Student: The target is the TonB C-terminal domain-containing protein from Fibrisoma montanum: MAKPRDDKRPATTQPQLARAVIAHVTYPKVMAEGNYAGVVVVTFRIAEDSRVSQVTVHTANRKLNDELTGQLLGKKIQVPDLHPDDVCTVRLRFRH

The starting binder is a nanobody: DVQLVESGGGLVQPGGSLRLSCAASGDISGIERMGWYRQAPGKQRELVATIFSSGITDYADSVKGRFTISRDNAKNTVYLQMNSLRPEDTAVYYCNAIILRSGNILAPYWGQGTLVTVSS

Backbone model:
């Protein structure tokens, strides 16, 4: 059976991926100081050495974006079936 | 709420050893990792050692080979064994815990700190 043409697509969020990313995350100081809670969406890639790269934090707050990027960039994450070219998406839920 | 209580600090000569304890109590379900930090006078608080719920550990370069973090799950206590102590290890040592609740990341909990002084 012929394989359909593949377009590169963002990787779907997996529970294992979310769990592995969350293990490296601490409630951001910027959010704690402002008494903010909620969901922050982060996208990134996992490089061939299994380290987080190309982190984008999708908020309007540059200090928050820089803080979370610093927490994740370069961290080693090993999750089955991840392809190095995939864009990974994780929803980080922060609660009081 | 979670409460963290550090103990075991004190005065020790260079080359000596101390063991710090951090007992966790209260609503301790969901602790994802616990860590030891230290803060010397006039300096920023720095990470010393981390133990994850998986059992994986990580250390600052300055303490590798000298300090060991460990956990006793029955007592909900994390330890920091500090060997070959040096004057530059003098600091207030703080324990913290990072907690997940139903997939939500909570602000970290901190202990009150315990003073370690390494001096002749």
């Amino acid at each position: 059976m012929a394989k359909p043409r593949d377009d590169k697509r963002p990787a779907t969020t997996q529970p294992q991926l979310a769990r592995a990313v969350i293990a490296h995350v601490t409630y951001p100081k910027v959010m704690a100081e402002g008494n903010y809670a909620g969901v922050v969406v982060v996208t990134f890639r996992i490089a061939e050495d299994s380290r987080v790269s190309q982190v984008t934090v999708h908020t309007a707050n540059r200090k928050l974006n820089d803080e979370l990027t610093g927490q994740l960039l370069g961290k080693k994450i090993q999750v089955p079936d991840l392809h190095p070219d995939d864009v990974c998406t994780v929803r980080l839920r922060f609660r009081h | 709420d979670v409460q963290l209580v550090e103990s075991g600090g004190g005065l020790v000569q260079p080359g000596g050893s101390l063991r710090l304890s951090c007992a966790a109590s209260g609503d301790i379900s969901g602790i994802e990792r616990m860590g030891w930090y230290r803060q010397a006078p006039g300096k920023q608080r720095e990470l010393v050692a981390t133990i994850f719920s998986s059992g994986i550990t990580d250390y600052a370069d300055s303490v590798k080979g000298r300090f060991t973090i460990s956990r006793d799950n029955a007592k909900n206590t994390v330890y920091l064994q500090m060997n070959s102590l040096r004057p530059e290890d003098t600091a207030v040592y703080y324990c913290n815990a990072i907690i997940l609740r139903s997939g939500n990341i909570l602000a970290p909990y901190w202990g009150q700190g315990t003073l370690v002084t390494v001096s002749s």

Where do they meet?

Tutor: All structures and binding outcomes here are computed, not measured. Numbering runs sequentially along each chain, without an antibody scheme. The target offers helix residues Ile22 to His24, a loop from Val25 to Tyr27, and a strand from Leu92 to Arg95, followed by His96. The binder's CDR1 loop meets the helix and loop, CDR2 touches the helix, and CDR3 spans the site, pairing its backbone with the strand.

Student: Binder Arg101 lies against target Arg95, two positive charges side by side. If the binder carried Arg101Lys, would binding get stronger?

Tutor: No, predicted binding stays about the same. Lys101 has no steady contact with the target, so the lost packing and the relieved repulsion may cancel, or both may be minor. The starting design remains our baseline, the best design so far.

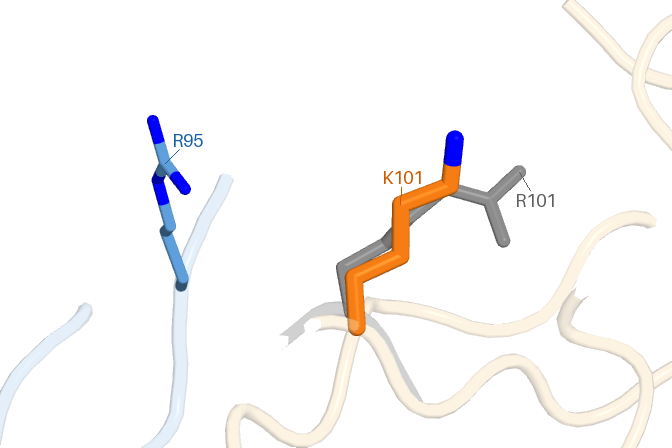
Arg101Lys near target Arg95, with the old side chain gray, the new one orange and the target blue. Here and below, any dashes link polar atoms that lie close in one sampled model; the text goes by what most predictions agree on, which may be fewer bonds.

Student: Binder Leu106 also rests on target Arg95. How would you describe the impact of Leu106Tyr?

Tutor: Positive, according to the prediction. Tyr106 keeps that contact and reaches target His96, while binder Arg101 no longer sits near Arg95's charge. An aromatic ring offers a broad face to arginine's flat guanidinium group, which may explain the gain. Tyr106 joins the baseline.

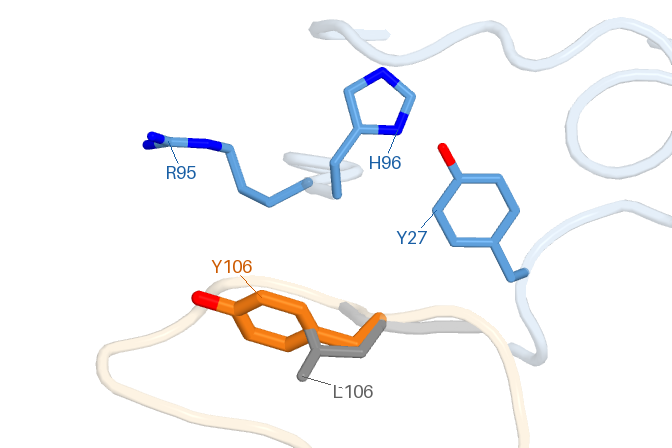
Leu106Tyr with target Tyr27, Arg95 and His96.

Student: Next door, binder Ala107 touches target Tyr27. Would Ala107Pro make a stronger or weaker binder?

Tutor: Stronger, as modelled. Pro107 lies against both Tyr27 and His96 of the target. Its ring adds nonpolar surface and restricts the backbone, perhaps holding CDR3 in a suitable shape. It is carried forward alongside Tyr106.

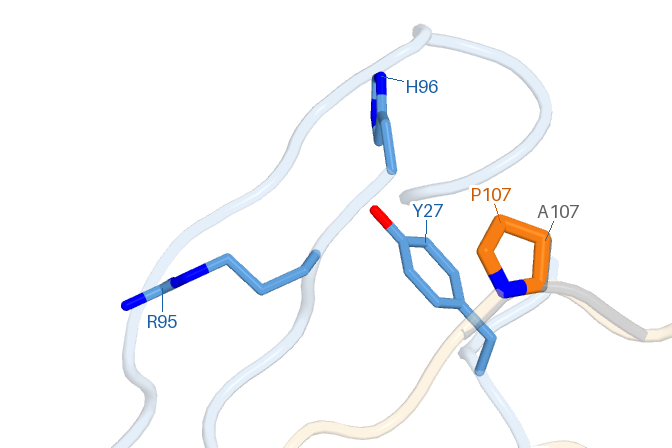
Ala107Pro with target Tyr27, Arg95 and His96.

Student: In CDR1, Arg33 hydrogen-bonds to target Thr26 and the backbone of Ala23 and Val25. Does the Arg33Met variant show enhanced affinity over the baseline?

Tutor: No, predicted affinity is greatly diminished, and no reliable binding arrangement emerges. Methionine is long but its side chain cannot donate hydrogen bonds, which probably removes an anchor. Arg33 stays.

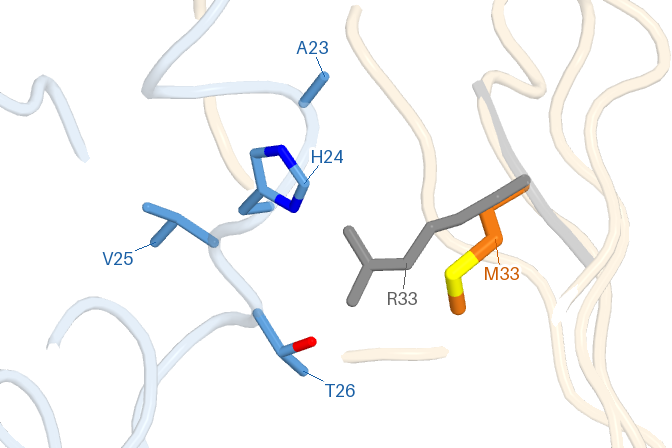
Arg33Met laid onto the baseline pose, with target Ala23, His24, Val25 and Thr26.

Student: In this baseline, binder Tyr106 leans on target Arg95. Would swapping to the Tyr106Gln variant improve our design?

Tutor: No, it is a predicted setback. Gln106 hydrogen-bonds to the backbone of Arg95, but that apparently does not repay the loss of the ring's packing. We keep tyrosine.

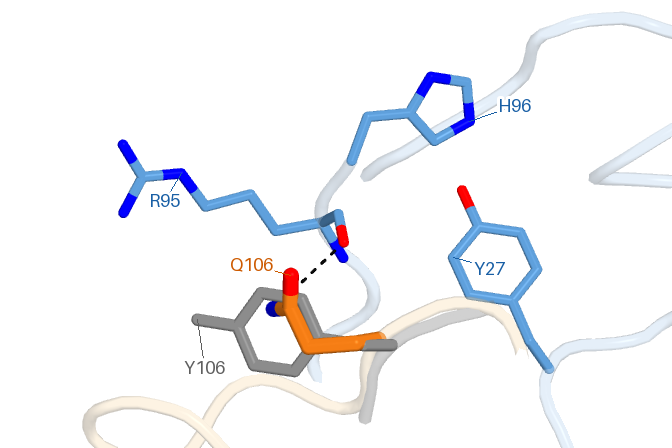
Tyr106Gln with target Tyr27, Arg95 and His96.

Student: Arg33Lys keeps the positive charge where the binder bonds to target Ala23, Val25 and Thr26. Does it undermine what the baseline does well?

Tutor: Yes, it severely undermines predicted binding. Lys33 retains only the bond to Ala23's backbone. Charge alone seems insufficient: arginine's branched tip can bridge acceptors that lysine's compact amino group struggles to span. The baseline is unchanged.

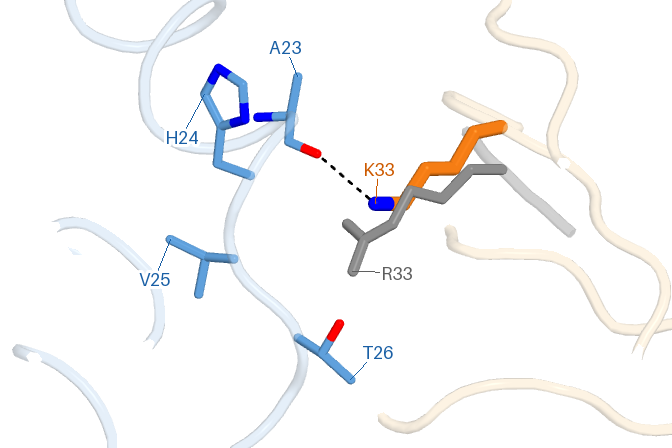
Arg33Lys with target Ala23, His24, Val25 and Thr26.

Student: Back in CDR3, Leu100 sits against Ile22 of the target helix. With Leu100Ile, would binding get stronger?

Tutor: Yes, it is predicted to strengthen. Ile100 touches the same residue, so the contacts do not explain the gain. Branching closer to the backbone might adjust the fit or steady the loop. The baseline now carries Leu100Ile + Leu106Tyr + Ala107Pro.

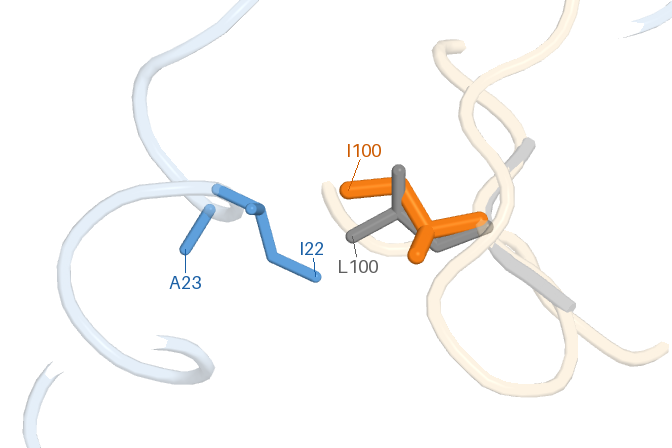
Leu100Ile with target Ile22 and Ala23.

Student: Binder Ile98 contacts target Thr26. What impact would Ile98Lys have?

Tutor: Strongly negative, the prediction suggests. Lys98 hydrogen-bonds to the target backbone at Ile22, Ala23 and Val25. Meanwhile binder Arg33 loses its bond to Val25, and both it and binder Phe52 lose contact with target His24. The lysine probably competes with Arg33 for the same backbone oxygens, so its new bonds come at the expense of existing ones. Ile98 stays.

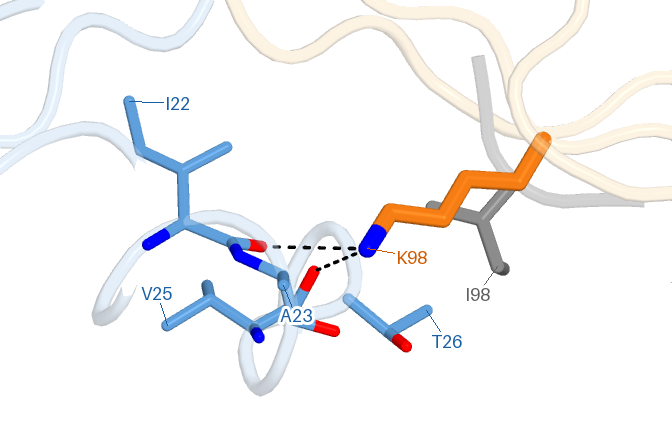
Ile98Lys with target Ile22, Ala23, Val25 and Thr26.

Student: Binder Pro107 nestles against target Tyr27 and His96. Would you call the Pro107Tyr variant stronger or weaker?

Tutor: Much weaker in the prediction, with no trustworthy pose to inspect. Tyrosine may be too bulky here, and it also gives up proline's backbone restraint. We keep proline.

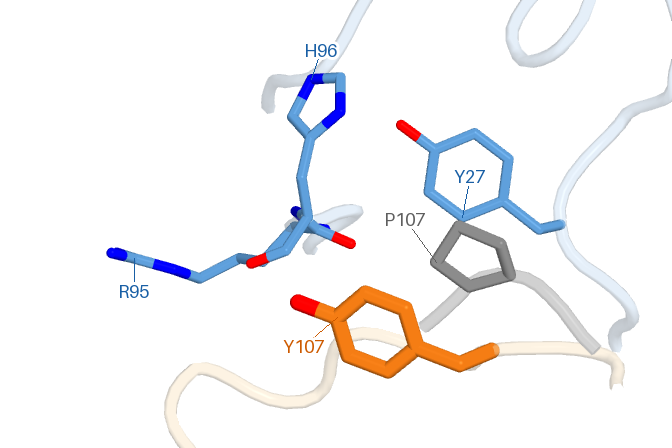
Pro107Tyr laid onto the baseline pose, with target Tyr27, Arg95 and His96.

Student: Binder Tyr106 still rests on target Arg95. Now that Ile100 is present, would switching to Tyr106Gln be an improvement?

Tutor: No, the computed result is again a setback. This time Gln106 only grazes target Tyr27 and Arg95, and binder Ile105 loses contact with target Leu92. Glutamine's contacts differ between the two trials, but both lack the ring, which is the likelier shared cause. Tyr106 remains.

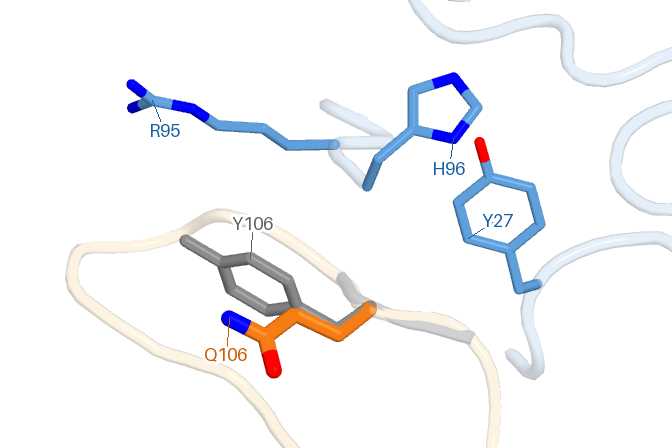
Tyr106Gln beside target Tyr27, Arg95 and His96.

Student: Binder Ile105 sits among target Ile22, Val25, Leu92 and Phe94, and its backbone pairs with those of Arg93 and Arg95. Does Ile105Arg enhance affinity?

Tutor: No, modelled affinity falls sharply. Arg105 preserves the strand pairing, touches target Ile22, Tyr27 and Phe94, and bonds to the backbone of Ile22 and Val25. Binder Ile100 and Pro108 also gain contacts, with target Ala23 and Tyr27 respectively. However, the packing against Val25 and Leu92 is gone, and binder Arg33 lets go of target His24, Val25 and Thr26. Placing a charge in this hydrophobic patch is probably costly, as is disturbing Arg33. The mutation is dropped.

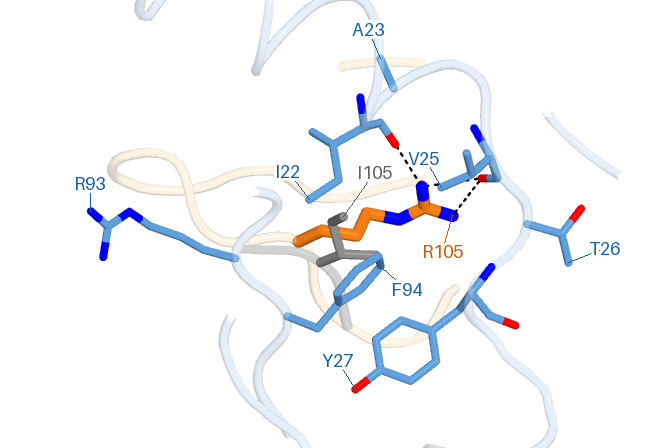
Ile105Arg with target Ile22, Ala23, Val25, Thr26, Tyr27, Arg93 and Phe94.

Student: Ile105Glu puts the opposite charge among those same nonpolar target residues. Does it undermine the baseline?

Tutor: Yes, predicted binding suffers badly, and the binder cannot be placed with confidence. A carboxylate is expensive to strip of water. Since both charges fare poorly, this patch seems to need a hydrophobic partner, and Ile105 stays.

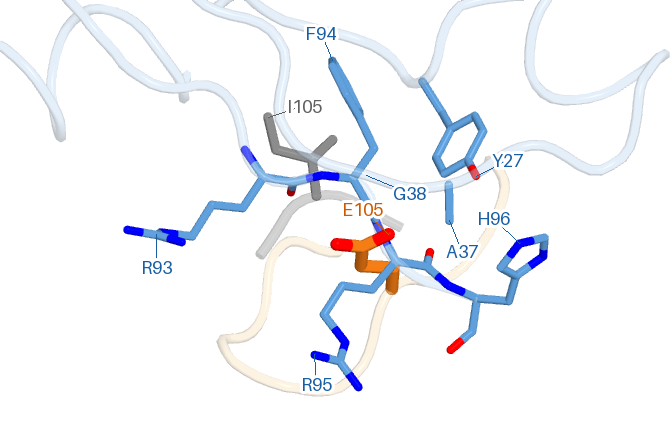
Ile105Glu laid onto the baseline pose, with target residues including Tyr27, Arg93, Phe94 and Arg95.

Student: Tyr106Met replaces the binder's ring against target Arg95 with a flexible, nonpolar chain. Would binding get stronger?

Tutor: No, it is expected to weaken instead. Met106 still contacts Arg95, so simply touching that residue does not account for tyrosine's advantage. Leucine, glutamine and methionine all trail it, which suggests that the flat ring, or possibly its hydroxyl, matters. The baseline holds.

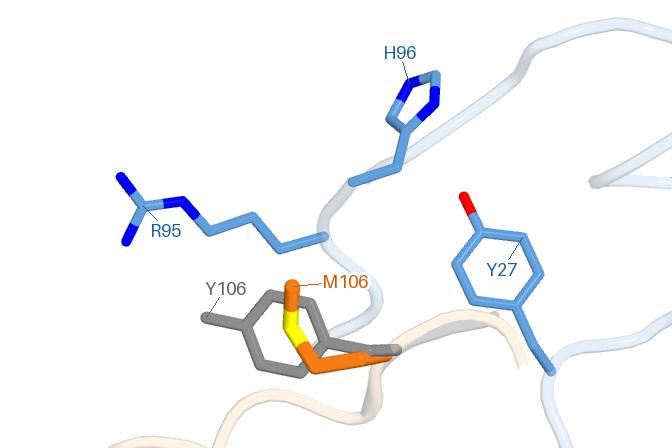
Tyr106Met with target Tyr27, Arg95 and His96.

Student: How would you describe the impact of Ile98Phe, a larger hydrophobic side chain where the binder touches target Thr26?

Tutor: Very negative, going by the prediction. Phe98 contacts target Val25 as well as Thr26, and binder Ile105 reaches target Tyr27, but binder Phe52 loses target His24. Those changes hardly explain so large a drop. The ring may crowd the interface; like lysine, it extends farther than isoleucine, which we retain.

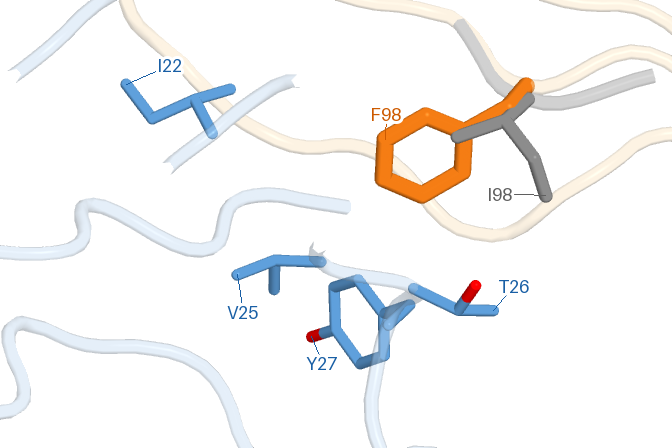
Ile98Phe with target Ile22, Val25, Thr26 and Tyr27.

Student: Binder Arg33 currently touches target His24, besides bonding to Ala23, Val25 and Thr26. Would Arg33Asn give a stronger or weaker binder?

Tutor: Far weaker, as computed. Asn33 only brushes Ala23, and binder Ile98 loses its contact with target Thr26. Asparagine can donate hydrogen bonds, but it is uncharged and probably too short to reach these partners. Arginine stays.

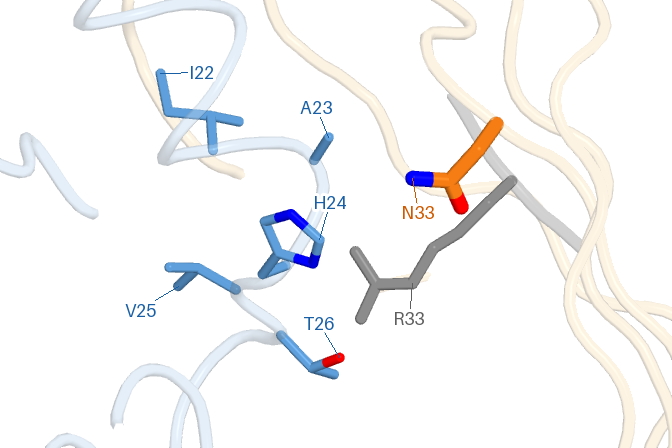
Arg33Asn with target Ile22 through Thr26.

Student: And Arg33Met on the baseline containing Ile100, replacing those same contacts with target Ala23 through Thr26? Is affinity enhanced?

Tutor: No, predicted affinity is again much diminished, and the pose is uncertain, so the baseline stands. Taken together, the mutations here suggest that length, charge or a polar tip alone cannot substitute for arginine's combination of them.

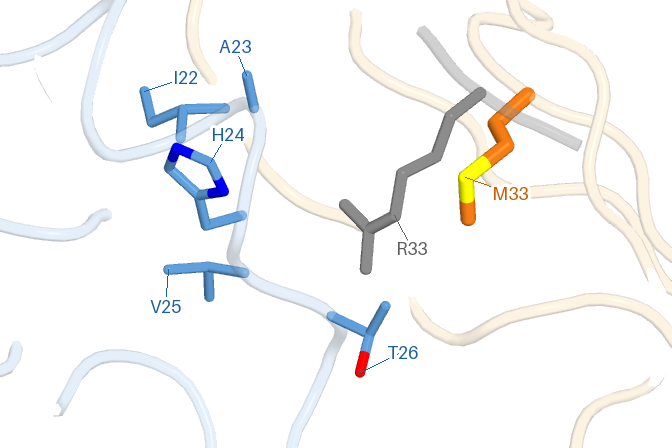
Arg33Met laid onto the baseline pose, with target Ile22 through Thr26.

Student: Which design is best overall?

Tutor: Leu100Ile + Leu106Tyr + Ala107Pro, which is predicted to bind far better than the start and has a confidently modelled interface. Its sequence is: DVQLVESGGGLVQPGGSLRLSCAASGDISGIERMGWYRQAPGKQRELVATIFSSGITDYADSVKGRFTISRDNAKNTVYLQMNSLRPEDTAVYYCNAIIIRSGNIYPPYWGQGTLVTVSS

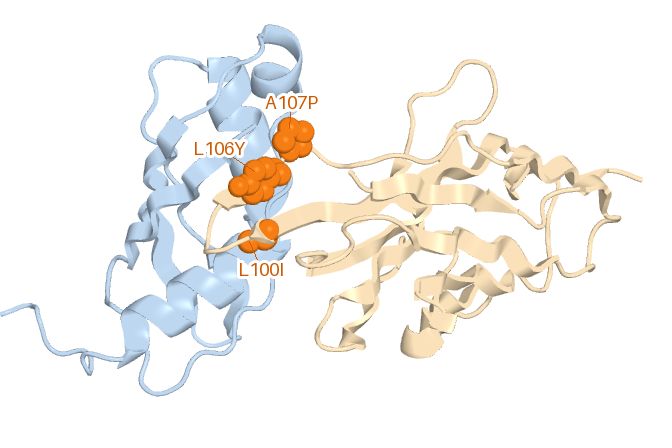
The final complex, with the target pale blue, the binder pale orange and the side chains of Ile100, Tyr106 and Pro107 as orange spheres.

Student: So what does this target want from a binder?

Tutor: The predictions favor two anchors. One is binder Arg33, hydrogen-bonding where the target helix runs into its loop. The other is hydrophobic Ile105, tucked among target Ile22, Val25, Leu92 and Phe94 while its backbone pairs with the strand.

Around them, they favor compact, branched isoleucines at binder positions 98 and 100, facing target Thr26 and Ile22 respectively, an aromatic tyrosine at 106 against target Arg95, and a small, rigid proline at 107 against target Tyr27 and His96. Position 101 accepts arginine or lysine about equally.

They argue against replacing Arg33, putting a charge at 105, fitting longer or bulkier side chains at 98 or 107, and giving up the ring at 106. Be wary, too, of new hydrogen bonds that displace those of Arg33: in these models, that exchange comes with much weaker binding.